The target was a response regulator transcription factor from Pseudomonadota.

Target sequence: MNAIREVLAGNIYLSASMHEKLARTLTASRKMPTGLISRLSEREFEVLHLIGLGFSTREIAEKLNRSIKTIDAHRANIKEKLDIPNGKELMRFAIQWIESQ

Starting antibody Fv, with the heavy (H:) and light (L:) chains each numbered sequentially: VH: DVQLQESGPSLVKPSQTLSLTCSVTGDSKTSRSRSWIRKFPGNRLEYMGFVSFNGITDYNPSLKSRISITRDTSKNQYYLDLNSVTTEDTATYYCANLRLSYWGQGTLVTVSA VL: DIVLTQSPATLSVTPGNSVSLSCRASQSVDDNLHWYQQKSHESPRLLIKYASTRLSGIPSRFSGSGSGTDFTLSINSVETEDFGMYFCQQVNSHPFTFGGGTKLEIK

Modelled complex:
Amino acid sequence: MNAIREVLAGNIYLSASMHEKLARTLTASRKMPTGLISRLSEREFEVLHLIGLGFSTREIAEKLNRSIKTIDAHRANIKEKLDIPNGKELMRFAIQWIESQ
Amino acid sequence: DVQLQESGPSLVKPSQTLSLTCSVTGDSKTSRSRSWIRKFPGNRLEYMGFVSFNGITDYNPSLKSRISITRDTSKNQYYLDLNSVTTEDTATYYCANLRLSYWGQGTLVTVSA
Amino acid sequence: DIVLTQSPATLSVTPGNSVSLSCRASQSVDDNLHWYQQKSHESPRLLIKYASTRLSGIPSRFSGSGSGTDFTLSINSVETEDFGMYFCQQVNSHPFTFGGGTKLEIK
Repeated sequence: MNAIREVLAGNIYLSASMHEKLARTLTASRKMPTGLISRLSEREFEVLHLIGLGFSTREIAEKLNRSIKTIDAHRANIKEKLDIPNGKELMRFAIQWIESQ
Repeated sequence: DVQLQESGPSLVKPSQTLSLTCSVTGDSKTSRSRSWIRKFPGNRLEYMGFVSFNGITDYNPSLKSRISITRDTSKNQYYLDLNSVTTEDTATYYCANLRLSYWGQGTLVTVSA
Repeated sequence: DIVLTQSPATLSVTPGNSVSLSCRASQSVDDNLHWYQQKSHESPRLLIKYASTRLSGIPSRFSGSGSGTDFTLSINSVETEDFGMYFCQQVNSHPFTFGGGTKLEIK
């Protein structure tokens, strides 16, 4: 959790490929293990991206042509894989990731 | 510090297309997603839409199909096109980063015959 | 669209006094609300993000509070450089929207 909080505090801004940029950004400022970021599936990264752009769960479901239940499941999986405690912190993490791009 | 600069014509005739460019100067470590905002006479602000670093766009429904926001990543430039303008599109136009923590200087565009 | 209603529309204050500016949202935006200052002939300046987080370089006399639908920007001991327009903005869902603004002017 502490490494994710440090990312959410906005101290990282480097970018590369989606996995590599996020990992480099986190490791450069926060000492977060890079392996955590690589655990996201392509679909989970797609959802994370849209969260960071400010779309609601319903909007994401519409954009991806999926049910709201499916998007909620992806959000729950992302939180678990990144050890993020709640939806507010997930949103802040996603926003900071987008802003570092 | 990053500097965003809007450029384009200051006068556009009704029914024409308003076209603006957002250029980045200074710090090269800026995000590659951009939002456009306009401020009408009378101090009303309107969020127009964005283009993300990987090309996703979203536009304010109030602008319907009149708006296009594009980018040229090789030039680090971002573009706003607003079709079929009327005098009600007279405003100061700003570009900003996606979440509006950095704003450009703004450029006044007057739509008048 | 989420409507933000700012009040009062104009607030006259003698420098040195404290003021509170209100922003109310038509539906919950959690803490996804930002405050901007815009002085004459300048671009908007982000003061407070996520309801209560002051940006670096913003004087400590500015503070934000609230969540859900009811938000406040407080300015403790207003200085002459503080006069101008103040806008709130929700970033909870697209399209992002702004309040109509509060003009802070010298009494």

All structures and binding outcomes here were computed predictions, and none was measured in an experiment.

## Variant 1

The thing to know about H:S31N + H:I56W is that it weakened the predicted interaction with the target. H:S31, in CDR-H1, had grazed the target's Q101 (target residues carry no prefix), while H:I56, in CDR-H2, had rested on L50 and L53. The variant could not be placed with confidence. Tryptophan may have been too bulky, but the two changes were not separated.

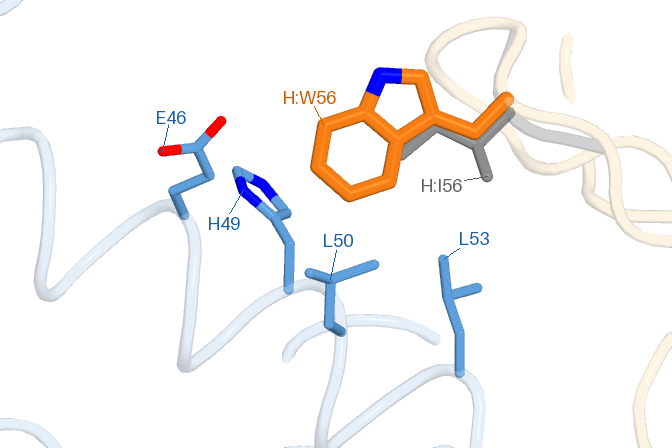
H:I56W beside H49, L50 and L53, with the old side chain gray, the new one orange and target residues blue. The close-ups each come from a single predicted structure, whose polar contacts are dashed; the description keeps to bonds found in a majority of the models.

## Variant 2

Consider H:R32N + L:F96S. Relative to the incumbent, still the starting design, predicted affinity was lowered. H:R32 had hydrogen-bonded to the backbone of Q101, and L:F96, in CDR-L3, had brushed L53 and G54. No reliable pose emerged. Asparagine lacks arginine's reach and serine lacks phenylalanine's nonpolar surface, so either could have contributed.

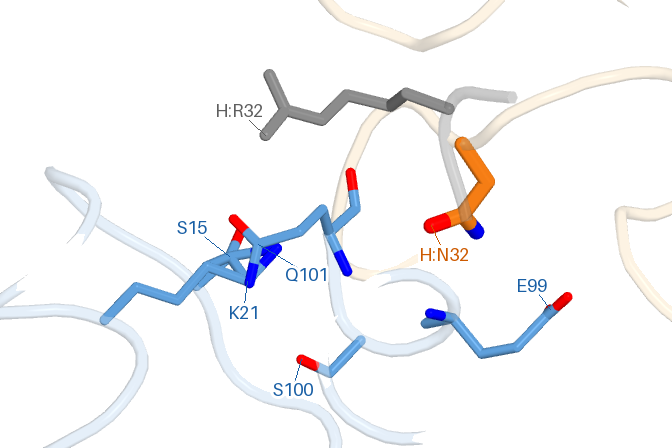
H:R32N near E99, S100 and Q101, overlaid on the earlier pose.

## Variant 3

The complex with the H:L98I variant was predicted to be less tight than the incumbent's. H:L98, in CDR-H3, had packed against L53; with isoleucine, the binder's position was uncertain. Moving the branch closer to the backbone preserves size and hydrophobicity, which suggests that shape mattered in this setting.

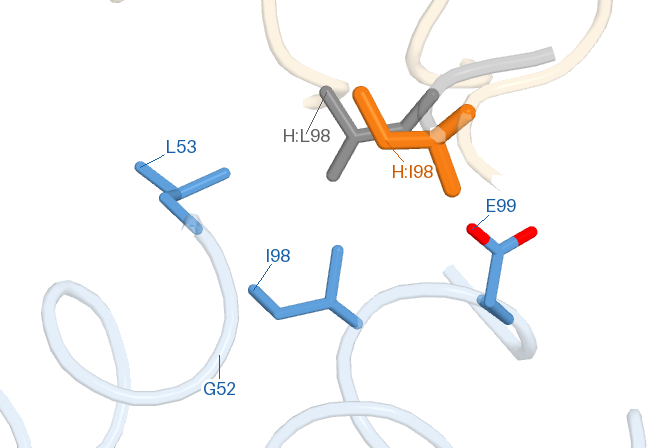
H:L98I near G52 and L53, overlaid on the earlier pose.

## Variant 4

H:D58N + L:H94K left the predicted interaction about where it was, and the incumbent stayed. H:N58, in CDR-H2, kept the aspartate's packing on F55 but gave up its salt bridge to K63. In CDR-L3, L:K94 retained the histidine's hydrogen bond to the L53 backbone and added one to that of G54, but no longer lay against F55. Elsewhere, H:I56 reached I12 and H:L98 left L53. Gains and losses may have cancelled.

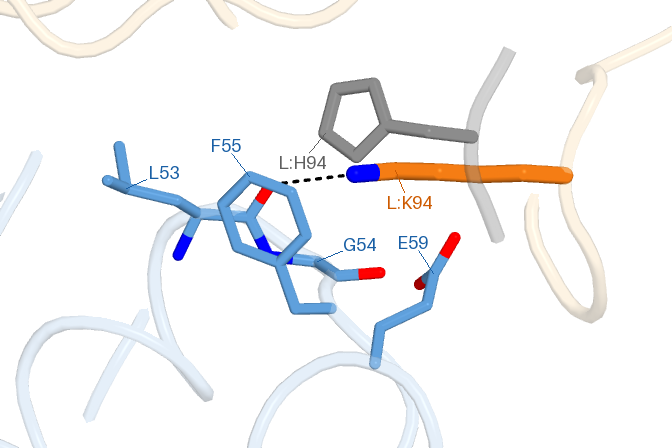
L:H94K beside L53, G54, F55 and E59.

## Variant 5

Consider H:F53H + H:D58S + L:F96E. Modelled affinity fell below the incumbent's, and no dependable pose was found. H:F53, in CDR-H2, had nestled against H49, I98 and Q101; H:D58 had engaged F55 and K63; and L:F96 had skimmed L53 and G54. Replacing both phenyl rings with polar groups plausibly cost packing, though no change could be singled out.

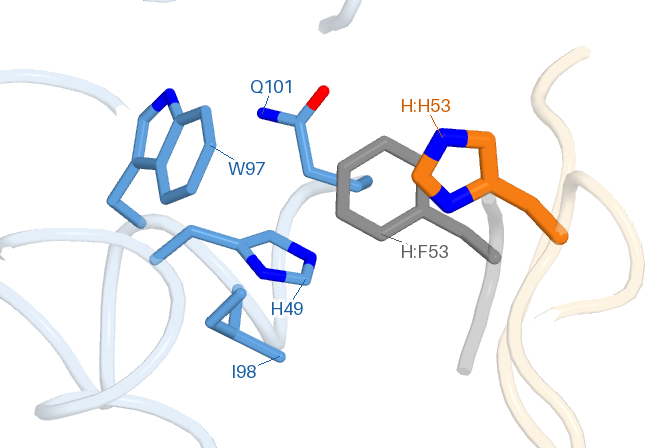
H:F53H near H49, W97, I98 and Q101, overlaid on the earlier pose.

## Variant 6

The H:F50D variant was predicted to bind less tightly than the incumbent. H:F50, in CDR-H2, had covered L53 and F55, where a target helix runs into a loop. The new complex was poorly defined. A small carboxylate is costly to bury and probably could not replace a ring against these hydrophobic side chains.

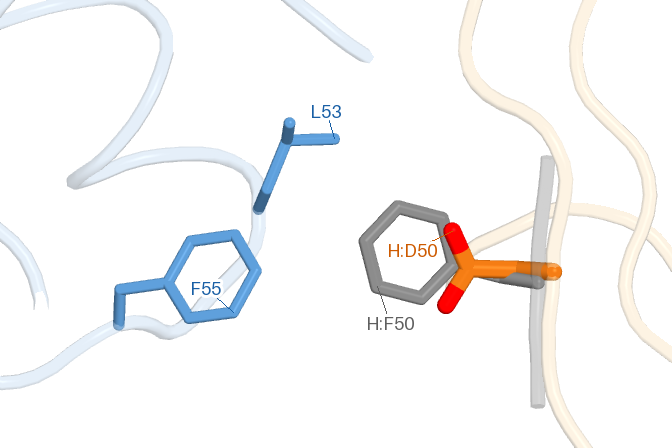
H:F50D near L53 and F55, overlaid on the earlier pose.

## Variant 7

The thing to know about H:N54L + L:N32Q is that it strengthened the predicted interaction. In CDR-H2, H:N54 had only grazed H49, whereas leucine packed on both F45 and H49. In CDR-L1, glutamine extended a faint contact with M91 to I95. The pose shifted: H:K29 hydrogen-bonded to Q101 and H:S52 to H49, while L:Y50 came away from R92. Leucine's nonpolar cover of the helix is an attractive explanation, but it was not tested alone. Both changes entered the new incumbent.

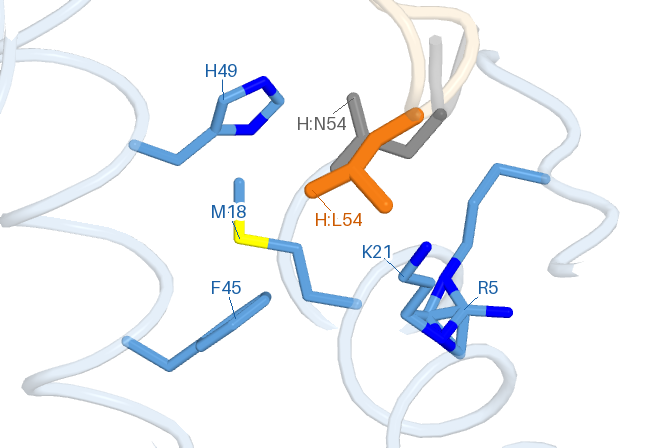
H:N54L near M18, K21, F45 and H49, with the old binder overlaid on the new pose.

## Variant 8

Consider H:D58P. Predicted affinity dropped far below the incumbent's. The aspartate had lain against F55 and paired with K63, and the proline variant had no trustworthy pose. Since the salt bridge had been lost in variant 4 without an overall penalty, proline's rigid backbone and missing amide hydrogen seem the likelier causes.

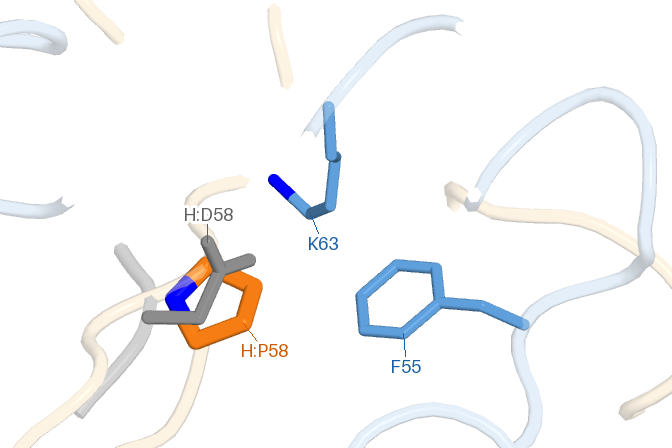
H:D58P beside F55 and K63.

## Variant 9

The complex with the H:L54Y variant was modelled as less tight than the incumbent's. Leucine had fitted against F45 and H49, but with tyrosine the placement became uncertain. This site may suit a flexible aliphatic side chain better than a long, rigid ring ending in a hydroxyl.

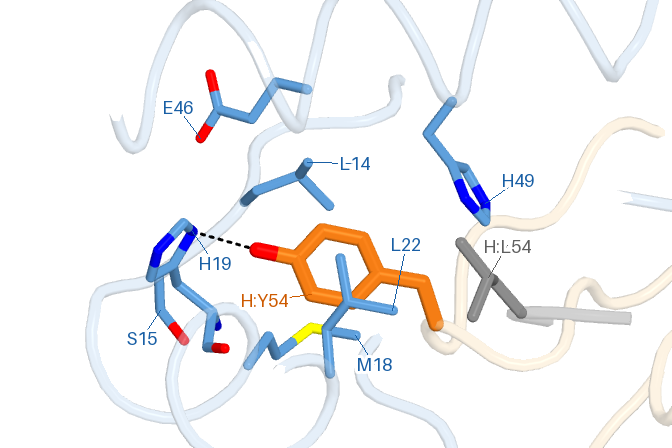
H:L54Y near M18, L22, E46 and H49.

## Variant 10

H:F50Y greatly weakened the predicted interaction. The phenylalanine had packed on L53 and F55, and adding only a hydroxyl left no convincing pose. That group may have lacked room or a hydrogen-bonding partner. Taken with H:F50D, the result suggested that this position needed a wholly nonpolar side chain.

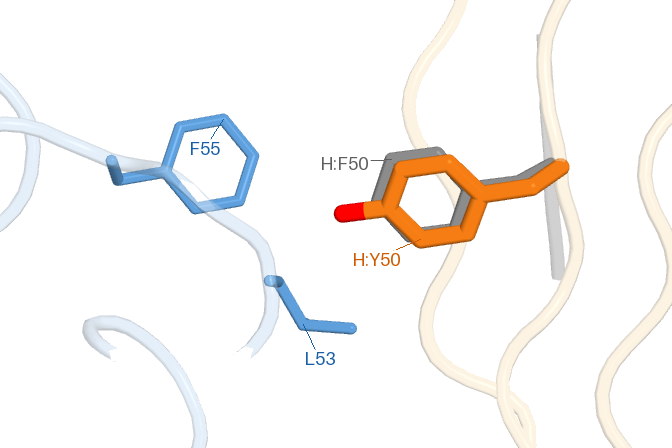
H:F50Y near L53 and F55, overlaid on the earlier pose.

## Variant 11

Consider H:S52G + H:L98I. Relative to the incumbent, computed affinity was sharply lowered. H:S52, in CDR-H2, had hydrogen-bonded to H49, and both it and H:L98 had packed on L53. The variant could not be positioned reliably. Glycine removes the hydroxyl and may loosen the loop, but H:L98I had already been unfavorable alone, so the shares were unclear.

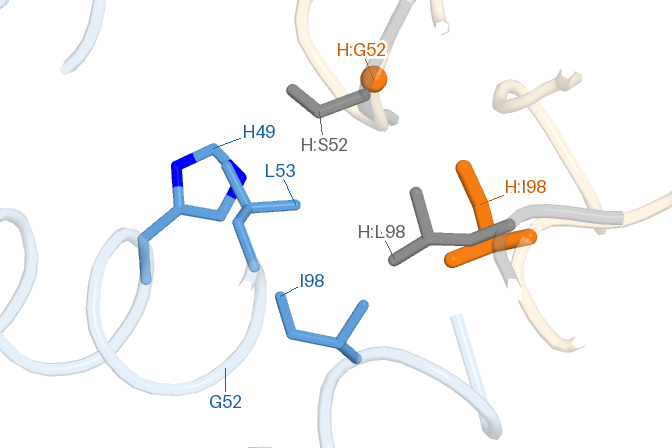
H:S52G + H:L98I near H49, G52, L53 and I98, overlaid on the earlier pose.

## Variant 12

The H:F53L + H:I56S variant was predicted to bind far less tightly than the incumbent. H:F53 had spread across H49, W97, I98 and Q101, while H:I56 had rested on H49 and L53. No clear binding arrangement remained. Both replacements were smaller, and together they probably stripped too much nonpolar surface from CDR-H2.

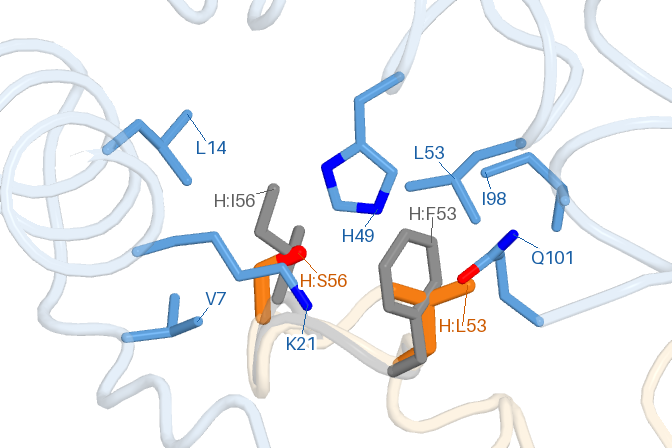
H:F53L + H:I56S near H49, L53, I98 and Q101, overlaid on the earlier pose.

## Variant 13

The thing to know about H:L98T is that it severely weakened the predicted interaction. Leucine had packed against L53, whereas the threonine variant lacked a credible pose. Threonine branches near the backbone, as isoleucine does, and is also shorter and polar, which probably made it a poor partner for L53.

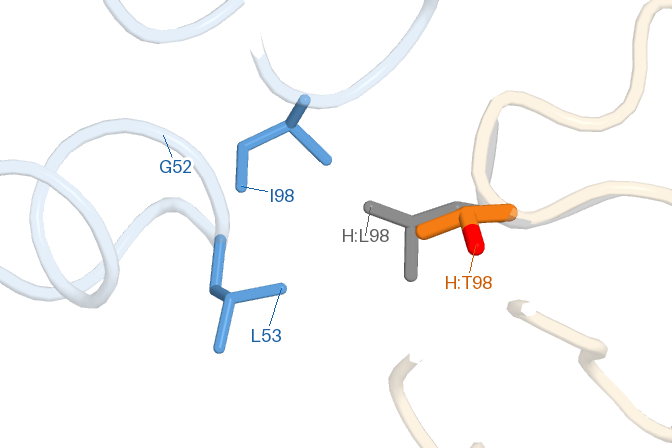
H:L98T near G52, L53 and I98, overlaid on the earlier pose.

## Variant 14

Consider H:F53Y + H:L98I + L:V91D. Predicted affinity rose above the incumbent's, and all three changes were carried forward. H:Y53 kept the ring's contacts with H49, W97 and Q101, trading I98 for K21. H:I98 still packed on L53. In CDR-L3, L:D91 lightly touched G54, where valine had made no steady contact.

The pose shifted again. H:S31 packed on E99, H:N97 hydrogen-bonded to it, and H:R99 bonded to the I51 backbone, while H:K29 lost Q101 and H:L54 lost F45. No single change could take the credit. H:L98I, unfavorable earlier, was at least tolerated here, perhaps because its surroundings had moved.

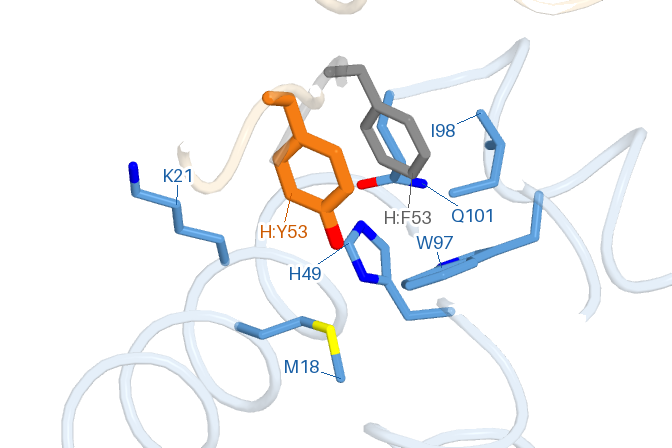
H:F53Y among K21, H49, W97, I98 and Q101.

## Variant 15

The complex with the L:H94L variant was predicted to be tighter, making it the incumbent. Leucine gave up the histidine's hydrogen bond to the L53 backbone but kept the packing on G54 and F55. H:Y53 gained a hydrogen bond to H49, and H:R99 packed on E99. Meanwhile H:I56 left H49, the H:D58 salt bridge to K63 opened, and H:R99 released I51. Nonpolar cover of F55, which lysine had not supplied in variant 4, apparently mattered more than the backbone bond.

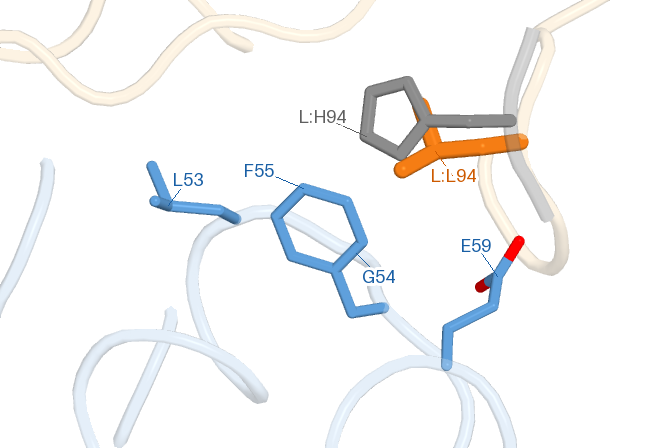
L:H94L beside L53, G54, F55 and E59.

## Variant 16

H:D58N strengthened the predicted interaction and was kept. Both aspartate and asparagine packed on F55. With the K63 salt bridge already gone, a neutral amide may have been easier to hold against that ring than an unpaired charge. H:S52 regained its hydrogen bond to H49, while H:Y53 moved its own from H49 to W97 and packed on I98. The same change had brought no net gain in variant 4, on a different background and alongside L:H94K.

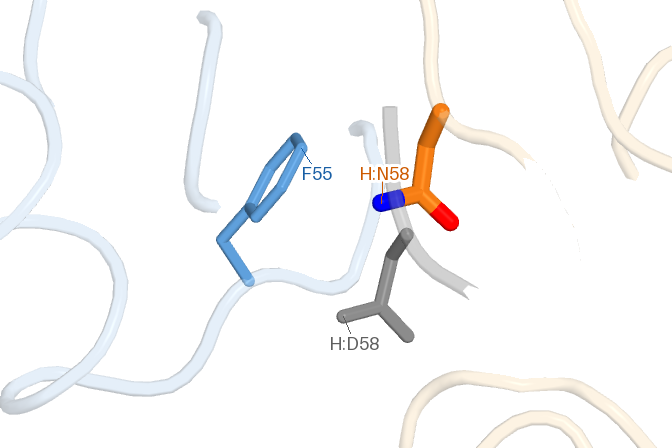
H:D58N beside F55.

## Variant 17

Consider H:N97D. Relative to the incumbent, predicted affinity was lowered. The CDR-H3 asparagine had packed on E99 and hydrogen-bonded to it; aspartate instead put a negative charge beside that carboxylate. H:R99 lost its packing and backbone hydrogen bond with E99, and H:L54 lost contact with F45, although H:I98 gained the target's I98. Charge repulsion was the likely cause.

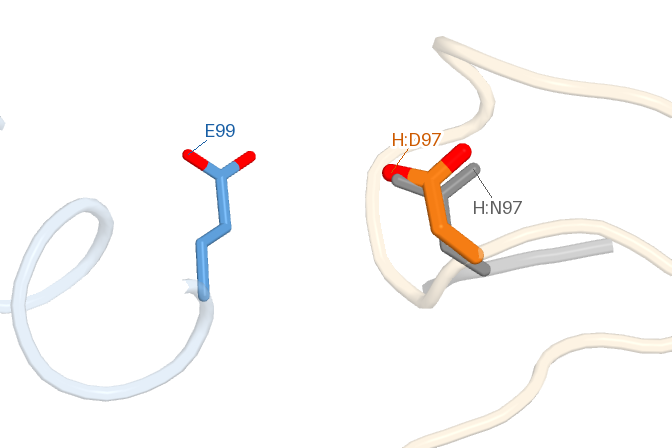
H:N97D beside E99.

## Variant 18

The H:F50D + H:R99K variant was predicted to bind much less tightly than the incumbent, with no well-defined pose. H:F50 had covered L53 and F55. H:R99, in CDR-H3, had packed on I95 and E99, hydrogen-bonding to the G52 backbone and, through its own backbone, to E99. Lysine keeps the charge but lacks the flat guanidinium group. Because H:F50D had been unfavorable alone, the effect of lysine remained unknown.

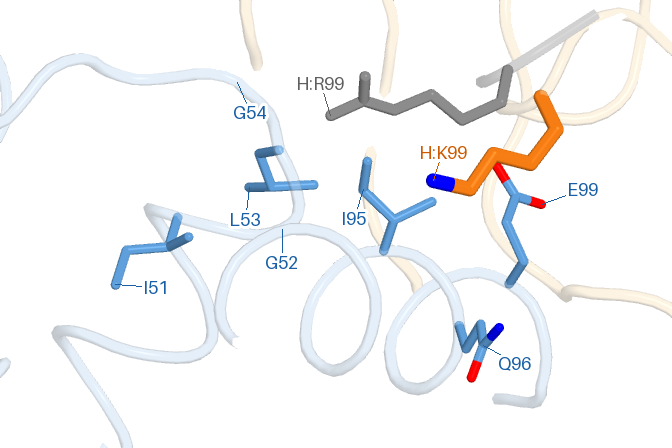
H:R99K near G52, I95 and E99, overlaid on the earlier pose.

## The resulting design

Variant 16 was the best overall, with a confidently modelled interface and far stronger predicted binding than the start. It carried H:F53Y + H:N54L + H:D58N + H:L98I + L:N32Q + L:V91D + L:H94L.

Final sequence: VH: DVQLQESGPSLVKPSQTLSLTCSVTGDSKTSRSRSWIRKFPGNRLEYMGFVSYLGITNYNPSLKSRISITRDTSKNQYYLDLNSVTTEDTATYYCANIRLSYWGQGTLVTVSA VL: DIVLTQSPATLSVTPGNSVSLSCRASQSVDDQLHWYQQKSHESPRLLIKYASTRLSGIPSRFSGSGSGTDFTLSINSVETEDFGMYFCQQDNSLPFTFGGGTKLEIK

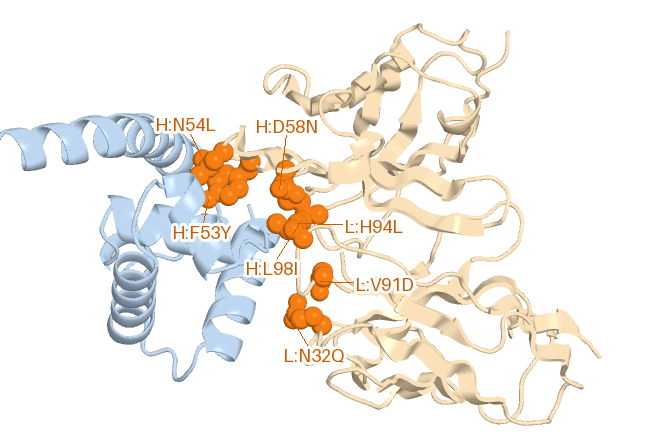
The final complex, with the target pale blue, the binder pale orange and the side chains that differ from the start as orange spheres.

## What the target wanted

The predictions favored nonpolar cover of the surface running from F45 to F55. Phenylalanine at H:50 lay over L53 and F55, with mid-sized aliphatic residues at H:54, H:56 and L:94 around it. A neutral amide suited H:58 once K63 was out of reach. Tyrosine at H:53 combined ring packing with a hydrogen bond to W97, and serine at H:52 bonded to H49. H:98 took leucine or isoleucine, depending on the background.

Polar partners completed the modelled interface: H:N97 at E99, H:R99 at G52 and E99, and H:R32 at Q101. L:D31 formed salt bridges with K88 and R92, and L:Y50 packed on R92, though neither position was varied.

The predictions disfavored aspartate or tyrosine at H:50, tyrosine at H:54, proline at H:58, threonine at H:98 and a negative charge facing E99. Shrinking H:53 and H:56 together was also unfavorable.